Swapping side chains on a nanobody against an ABC system middle component

The target is the middle component of a three-component ABC system from the Rhizobium/Agrobacterium group, possibly just one domain of it. The site is mostly helical, with contributions from strands and loops. Every structure and outcome here is a model prediction, and none comes from an experiment.

Target: MRANHEELILRNPVLGACLFWQFARTFAESRDDDYPTLPLFFIVAAMLFHKPTVEKAYRMNFESGILKAISDRPDIIAGLQSRMEDYSKSTLLTLQVAASAKLLSRVASDGMPSFRAIGNELPRELRRPESPVTEMLAASKRLGAWFASESSLAVQRHLRVEF

Starting nanobody: QVQLVESGGGSVQAGGSLRLSCAASGSGFVILRMGWYRQAPGKQRELVAAIFMGLSTKYADFVKGRFTISRDNAKNTVYLQMNSLKPEDTAVYYCKAKVVSVDNLLDESDYWGQGTQVTVSS

A model of the two together, with the target as the first chain:
Amino acid sequence: MRANHEELILRNPVLGACLFWQFARTFAESRDDDYPTLPLFFIVAAMLFHKPTVEKAYRMNFESGILKAISDRPDIIAGLQSRMEDYSKSTLLTLQVAASAKLLSRVASDGMPSFRAIGNELPRELRRPESPVTEMLAASKRLGAWFASESSLAVQRHLRVEF
Amino acid sequence: QVQLVESGGGSVQAGGSLRLSCAASGSGFVILRMGWYRQAPGKQRELVAAIFMGLSTKYADFVKGRFTISRDNAKNTVYLQMNSLKPEDTAVYYCKAKVVSVDNLLDESDYWGQGTQVTVSS
């Protein structure tokens, strides 16, 4: 029996850590040493652990943005706030695993930690993923670009969340 | 170590409004969730409203539209705007914060304020 999308990520925190690495790397490439803060990872987990969001995002244009994704697929924001809280322990575990595996490093930022992607590539074992991991990484990359192109306030407004 | 200081309680006539504040202070922690609980004489403490990182809110059923929780991230302060107050809202209101250590995100702790009295007279 194949595990479903959510179960695959939750049972494999190294997979989650790689998804967070890809998000953080793409975010920083767009923002030039401006790293994503902890709250963004709660949002990213709630989106990446949600199969419909990944299915919509992974093939979208990098320039499309989160508003077009929501317009095309409104269930991206349905239940998003609930999922952020429901996955909060998993998000924190995944970040801790990413730090322990030296995929992310904590960077102090106004009393709220931010996370910098370490290195230019995933570990060799993780560089040639197969479906559905390929799609998850592709979606994570798009989220990195999209969140980096928006102010924190604009992200909050688009996703109907508050930081 | 986190300290929580509540303010804004007091007495008000039925139909009136009060705004509670809870300011969190301390270092070395990230505050994940802040909320308000209340305890009337002879009753168990019950959730009123909570806010997760400023990202999502939860309200008890008895609140239904009368109370609004909000957070000022710059001041690390949570507010409870209470409108259309009823005598049954009379209780001690407690602020609660769930935090994690910045050094170990798996290290969770809960902190409570001392409580502030809200009295609603008919």
């Amino acid at each position: 029996m194949r595990a479903n999308h959510e179960e695959l990520i939750l049972r494999n925190p190294v997979l989650g850590a790689c998804l967070f690495w890809q998000f953080a790397r793409t975010f920083a490439e767009s923002r030039d040493d401006d790293y994503p803060t902890l709250p963004l990872f709660f949002i990213v987990a709630a989106m990446l652990f949600h199969k419909p969001t990944v299915e919509k995002a992974y093939r979208m244009n990098f320039e499309s943005g989160i508003l077009k994704a929501i317009s095309d697929r409104p269930d991206i924001i349905a239940g998003l706030q609930s999922r952020m809280e429901d996955y909060s322990k998993s998000t924190l575990l995944t970040l801790q695993v990413a730090a322990s595996a030296k995929l992310l490093s904590r960077v102090a930022s106004d009393g709220m930690p931010s996370f910098r992607a370490i290195g230019n590539e995933l570990p060799r074992e993780l560089r040639r993923p197969e479906s559905p991991v390929t799609e998850m990484l592709a979606a994570s990359k798009r989220l990195g670009a999209w969140f980096a192109s928006e102010s924190s306030l604009a992200v909050q407004r688009h996703l109907r969340v508050e930081f | 170590q986190v300290q929580l200081v509540e303010s804004g309680g007091g007495s008000v006539q039925a139909g009136g409004s009060l705004r509670l504040s809870c300011a969190a202070s301390g270092s070395g922690f990230v505050i994940l969730r802040m909320g308000w609980y209340r305890q009337a004489p002879g009753k168990q403490r019950e959730l009123v409203a909570a806010i997760f990182m400023g990202l999502s809110t939860k309200y008890a059923d008895f609140v239904k539209g009368r109370f609004t929780i909000s957070r000022d991230n710059a001041k690390n302060t949570v507010y409870l705007q209470m409108n259309s107050l009823k005598p049954e809202d009379t209780a001690v209101y407690y602020c609660k914060a769930k935090v994690v250590s910045v050094d170990n995100l798996l290290d969770e702790s809960d902190y409570w304020g001392q409580g502030t009295q809200v009295t609603v007279s008919s």

Numbering runs sequentially along each chain, without an antibody scheme. The nanobody's CDR2 loop lies against target residues P39, F42 and Q81 to S88, CDR3 meets L92 to Q96, and CDR1 touches L38, L92 and P113. Each variant is built on the best design so far, called the template, and compared with it.

The variant with T57V, L105I and L106F is predicted to bind far more weakly than the template. The binder's CDR3 leucines had packed on target L92, L93, L95 and Q96, while T57 in CDR2 only grazed Q81. No reliable pose emerges. Earlier branching at 105 or a ring at 106 may fit that helix poorly, but the swaps cannot be separated.

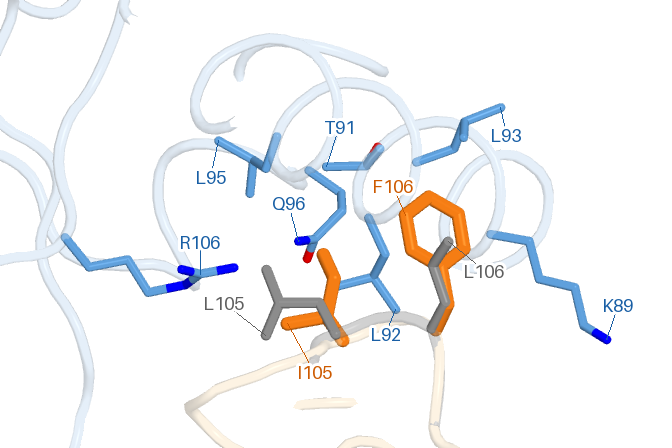
L105I and L106F laid onto the template's pose near target L92, L93, L95 and Q96, with old side chains gray, new ones orange and target residues blue. Here and below, any dashes link polar atoms that lie close in one sampled model; the text follows the consensus of the predictions, so the two can differ.

Together, F52R and S56Y greatly destabilize the modelled complex. In CDR2, F52 had rested on target F42, M84, E85 and S88, and S56 on Q81. The variant finds no convincing placement, perhaps because arginine brings charge to a partly oily patch and tyrosine needs much more room than serine.

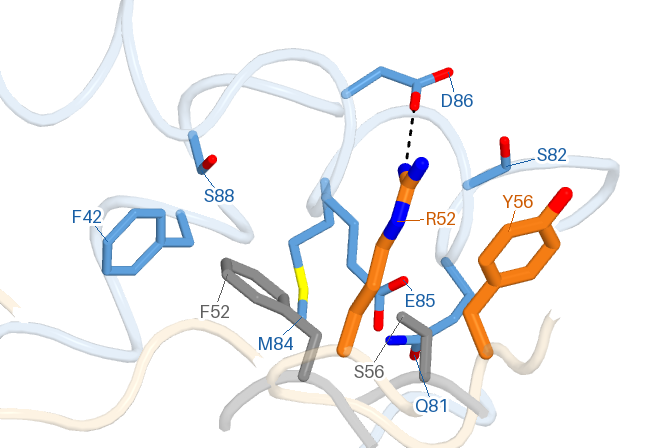
F52R and S56Y beside target F42, Q81, M84, E85 and S88.

With I51L and F52Y, the binder likely ranks far below the template. I51 had no steady target contact, and tyrosine merely adds a hydroxyl to the ring at 52, yet the pose becomes uncertain. The hydroxyl may lack room, or leucine may reshape CDR2.

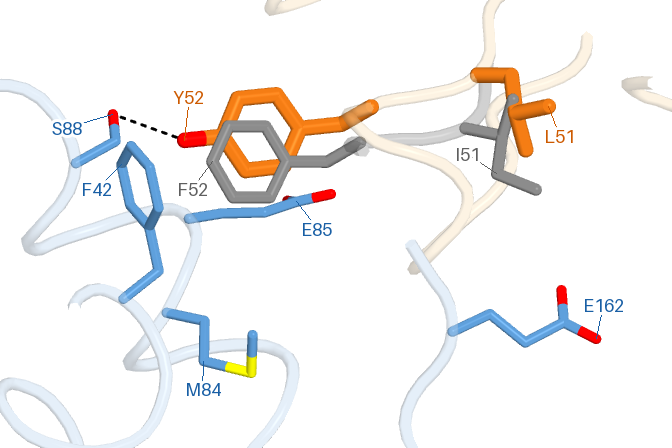
F52Y and I51L with target F42, M84, E85 and S88.

In terms of predicted binding, S101E with V102I in CDR3 is an improvement. Position 101 has no steady contact before or after, and 102 still only brushes target R106 and G111. The binder's L55 even loses a backbone hydrogen bond to target E162, so the contacts do not explain the gain. This variant becomes the template.

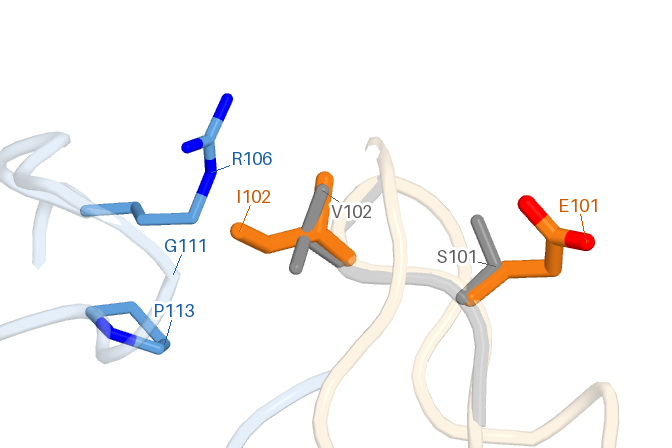
V102I and S101E near target R106, G111 and P113.

The V30I and V100P variant is expected to bind much more weakly. V30 in CDR1 had nestled against target L38, M112 and P113, while V100 in CDR3 hardly reached L92. No dependable pose remains. Isoleucine could crowd the first spot, or proline could bend CDR3 out of shape.

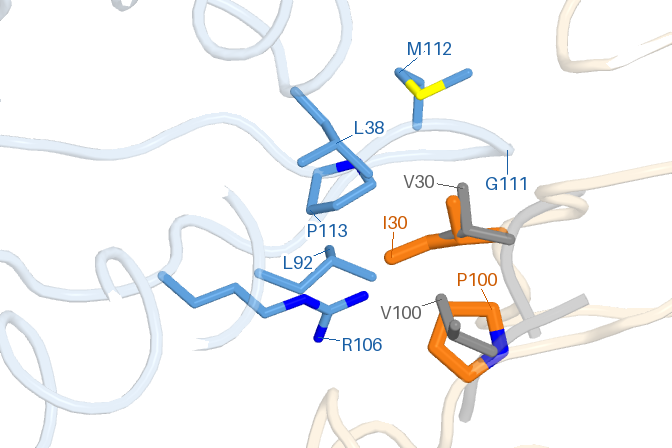
V30I and V100P near target L38, L92, M112 and P113.

Pairing K58R in CDR2 with D107N in CDR3 leaves the modelled complex about as stable as before. Neither position holds a steady contact with either side chain. Elsewhere the binder's S56 gains a hydrogen bond to target E85, while L55 slips off target P39. The template stays.

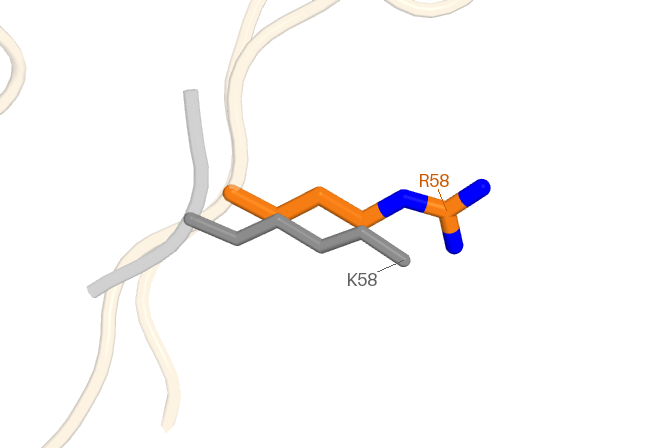
K58R, with no target residue close enough to draw.

Given L32P and L55R, the nanobody is predicted to bind far less strongly. L32 in CDR1 had leaned on target F42 and L92, and L55 in CDR2 on P39, I43, M84 and Q156. The model cannot settle on a pose. Both swaps remove a leucine from a largely hydrophobic surface, one restricting the backbone and the other adding charge.

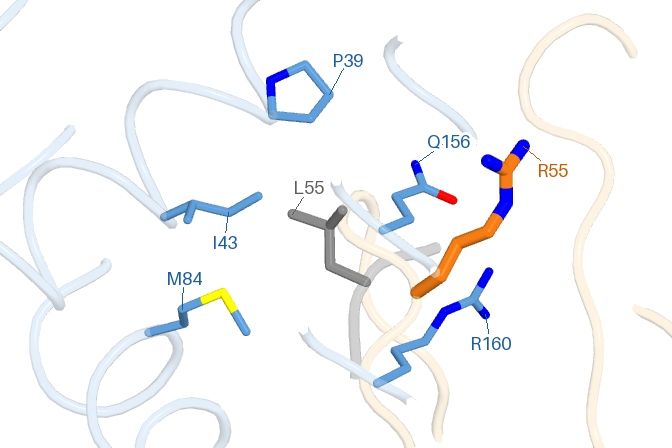
L55R laid onto the template's pose beside target P39, I43, M84 and Q156.

With V30I, L55Y and S56V, the binder likely falls well below the template, and its placement is unreliable. Each side chain grows where the old one already met the target: V30 at L38, M112 and P113, L55 around I43 and M84, and S56 at Q81. Crowding is plausible. V30I has now appeared in two steep predicted losses, though never alone.

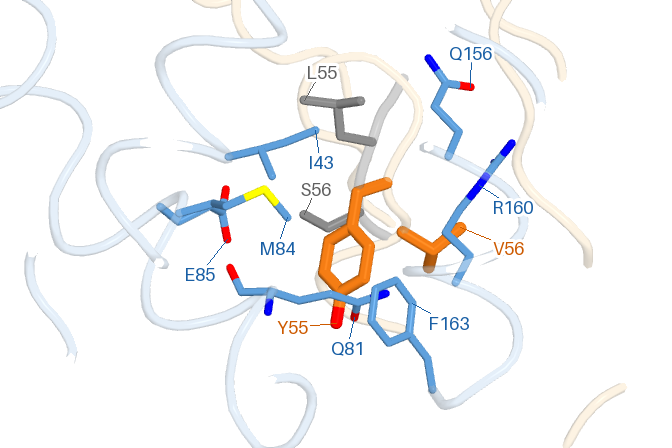
L55Y and S56V laid onto the template's pose near target I43, Q81, M84 and E85.

For predicted binding, L105G with L106K is a large step backward. Glycine removes the side chain that covered target L92 and L95, and lysine puts a charge where leucine met L93 and Q96. No trustworthy pose results, which suggests that this helix needs nonpolar partners.

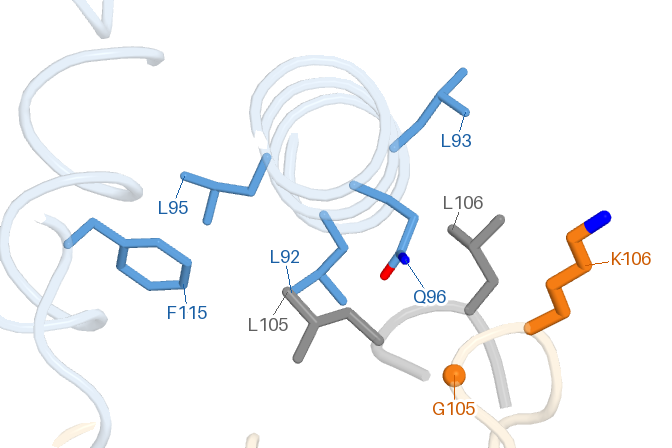
L105G and L106K laid onto the template's pose along target L92, L93, L95 and Q96.

The variant carrying L32R and I102V is computed to bind far more weakly, with no clear pose. Arginine replaces the leucine against target F42 and L92, while 102 reverts to a valine that only skimmed R106 and G111. Since the starting design accommodates that valine, the new charge is the likelier cause.

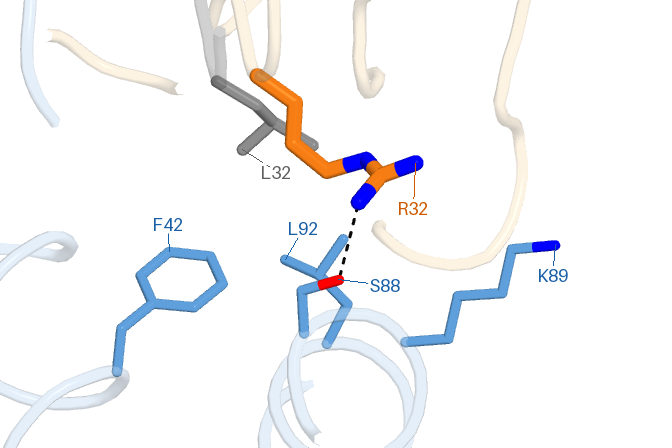
L32R among target F42, S88, K89 and L92.

Combining R33T in CDR1 with K58R leaves predicted stability roughly unchanged. Threonine gives up R33's salt bridge to target E85, and R58 makes no steady contact. The binder's S56 and L55 gain hydrogen bonds to target E85 and E162 respectively, while V30, L32 and F52 each lose some packing. These changes may cancel, and the template is kept.

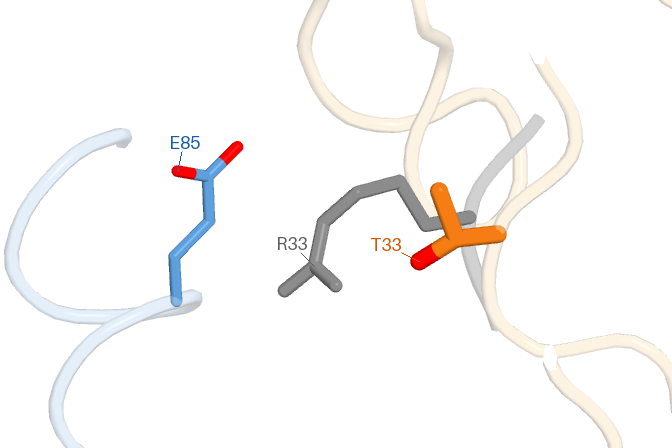
R33T next to target E85.

With F29W and F52I, the nanobody is expected to bind much less strongly. F29 in CDR1 had scarcely touched target G111, whereas F52 lay on F42, M84, E85 and S88. The pose is again unresolved. Isoleucine keeps the oily character but not the flat ring, so shape may matter at 52, although the bulky tryptophan could also be responsible.

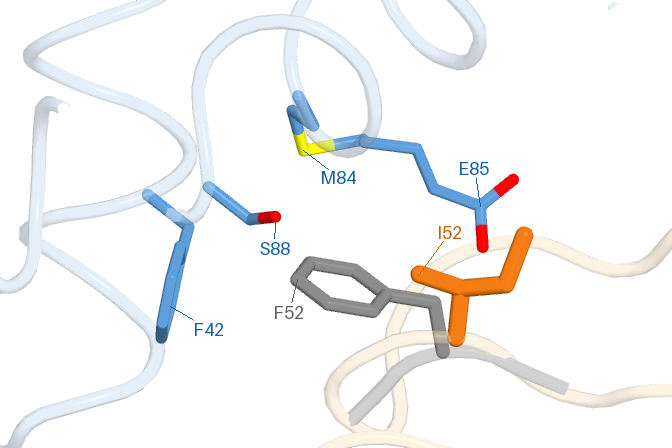
F52I laid onto the template's pose against target F42, M84, E85 and S88.

M53L and G54D in CDR2 likely place the binder far below the template. M53 had reached across target L38, P39, F42 and M112, while G54 just grazed Q156. No firm pose is found. Branched leucine may not follow methionine's path, and aspartate may disturb a backbone shape that glycine allows.

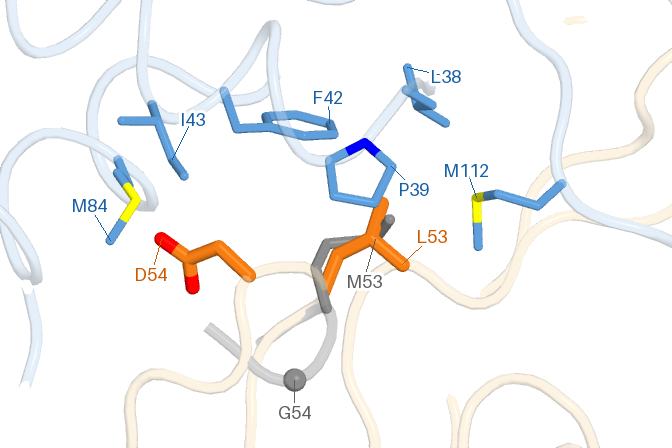
M53L and G54D laid onto the template's pose near target L38, P39, F42 and M112.

In predicted binding, R33T, K58R and D107N together are an improvement. T33 loses the salt bridge to target E85, but this time R58 forms one, and N107 still has no steady contact. K58R with either partner alone made no real difference, so the benefit seems to need the combination. Removing R33 may free E85 for R58, though the contacts leave D107N's role unexplained. All three swaps enter the template.

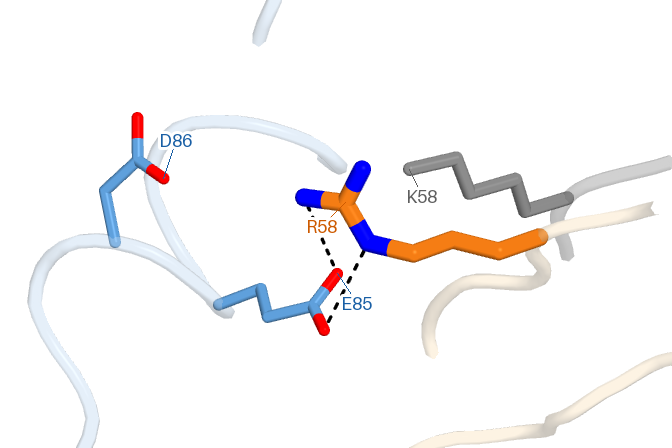
K58R beside target E85 and D86.

The I102L and L105F variant is predicted to bind tighter than this template. L102 keeps the backbone hydrogen bond that I102 by now makes to target R106, and adds packing on P113. F105 retains target L92, L95 and the backbone hydrogen bond to Q96, and also reaches F115. In CDR2, L55 gains a backbone hydrogen bond to target Q81 and S56 packs on E85. Broader hydrophobic coverage probably helps, though neither swap is tested alone. Both are kept.

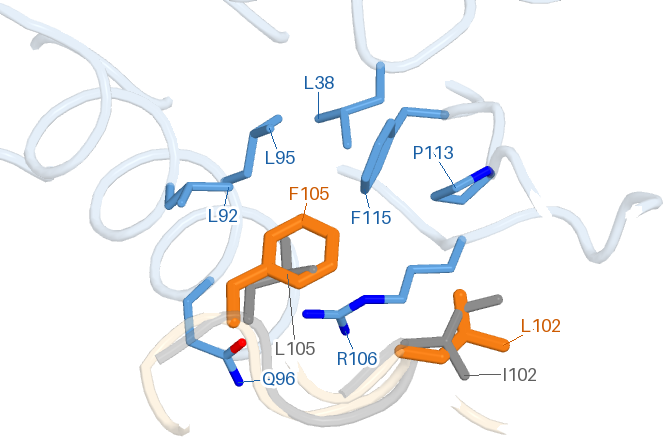
L105F and I102L with target L92, L95, Q96, R106, P113 and F115.

This is the best design overall, carrying R33T, K58R, S101E, V102L, L105F and D107N. It has a confidently modelled interface and is predicted to bind far better than the start.

Final nanobody: QVQLVESGGGSVQAGGSLRLSCAASGSGFVILTMGWYRQAPGKQRELVAAIFMGLSTRYADFVKGRFTISRDNAKNTVYLQMNSLKPEDTAVYYCKAKVVELDNFLNESDYWGQGTQVTVSS

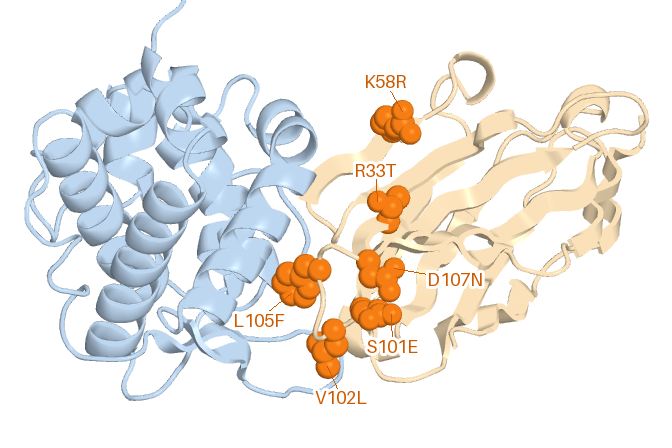
The final complex, with the target pale blue, the binder pale orange and side chains that differ from the start as orange spheres.

The predictions favor a binder that covers this target's hydrophobic patches with closely fitting side chains. In CDR2, that means phenylalanine at 52 against target F42 and S88, methionine at 53 across L38, P39 and M112, glycine at 54, and leucine at 55 among I43, M84, V161 and F163. In CDR1, valine at 30 and leucine at 32 cover target P113 and L92. In CDR3, the favored set is leucine at 102 on target P113, phenylalanine at 105 on L92, L95 and F115, and leucine at 106 on L93 and Q96.

Polar contacts complete the modelled interface. The binder's backbone forms hydrogen bonds with target Q81, Q96, R106 and E162, its small S56 bonds to E85, and its E108 pairs with K89. A salt bridge to target E85 appears optional, since the final design has no steady one.

The predictions argue against charges at binder positions 32, 52, 55 and 106, prolines at 32 and 100, and reshaping residues 30 and 52 to 56, even conservatively. Those swaps all came in groups, so each warning is provisional. The most promising room for change lies in CDR3 and at peripheral positions such as 33 and 58.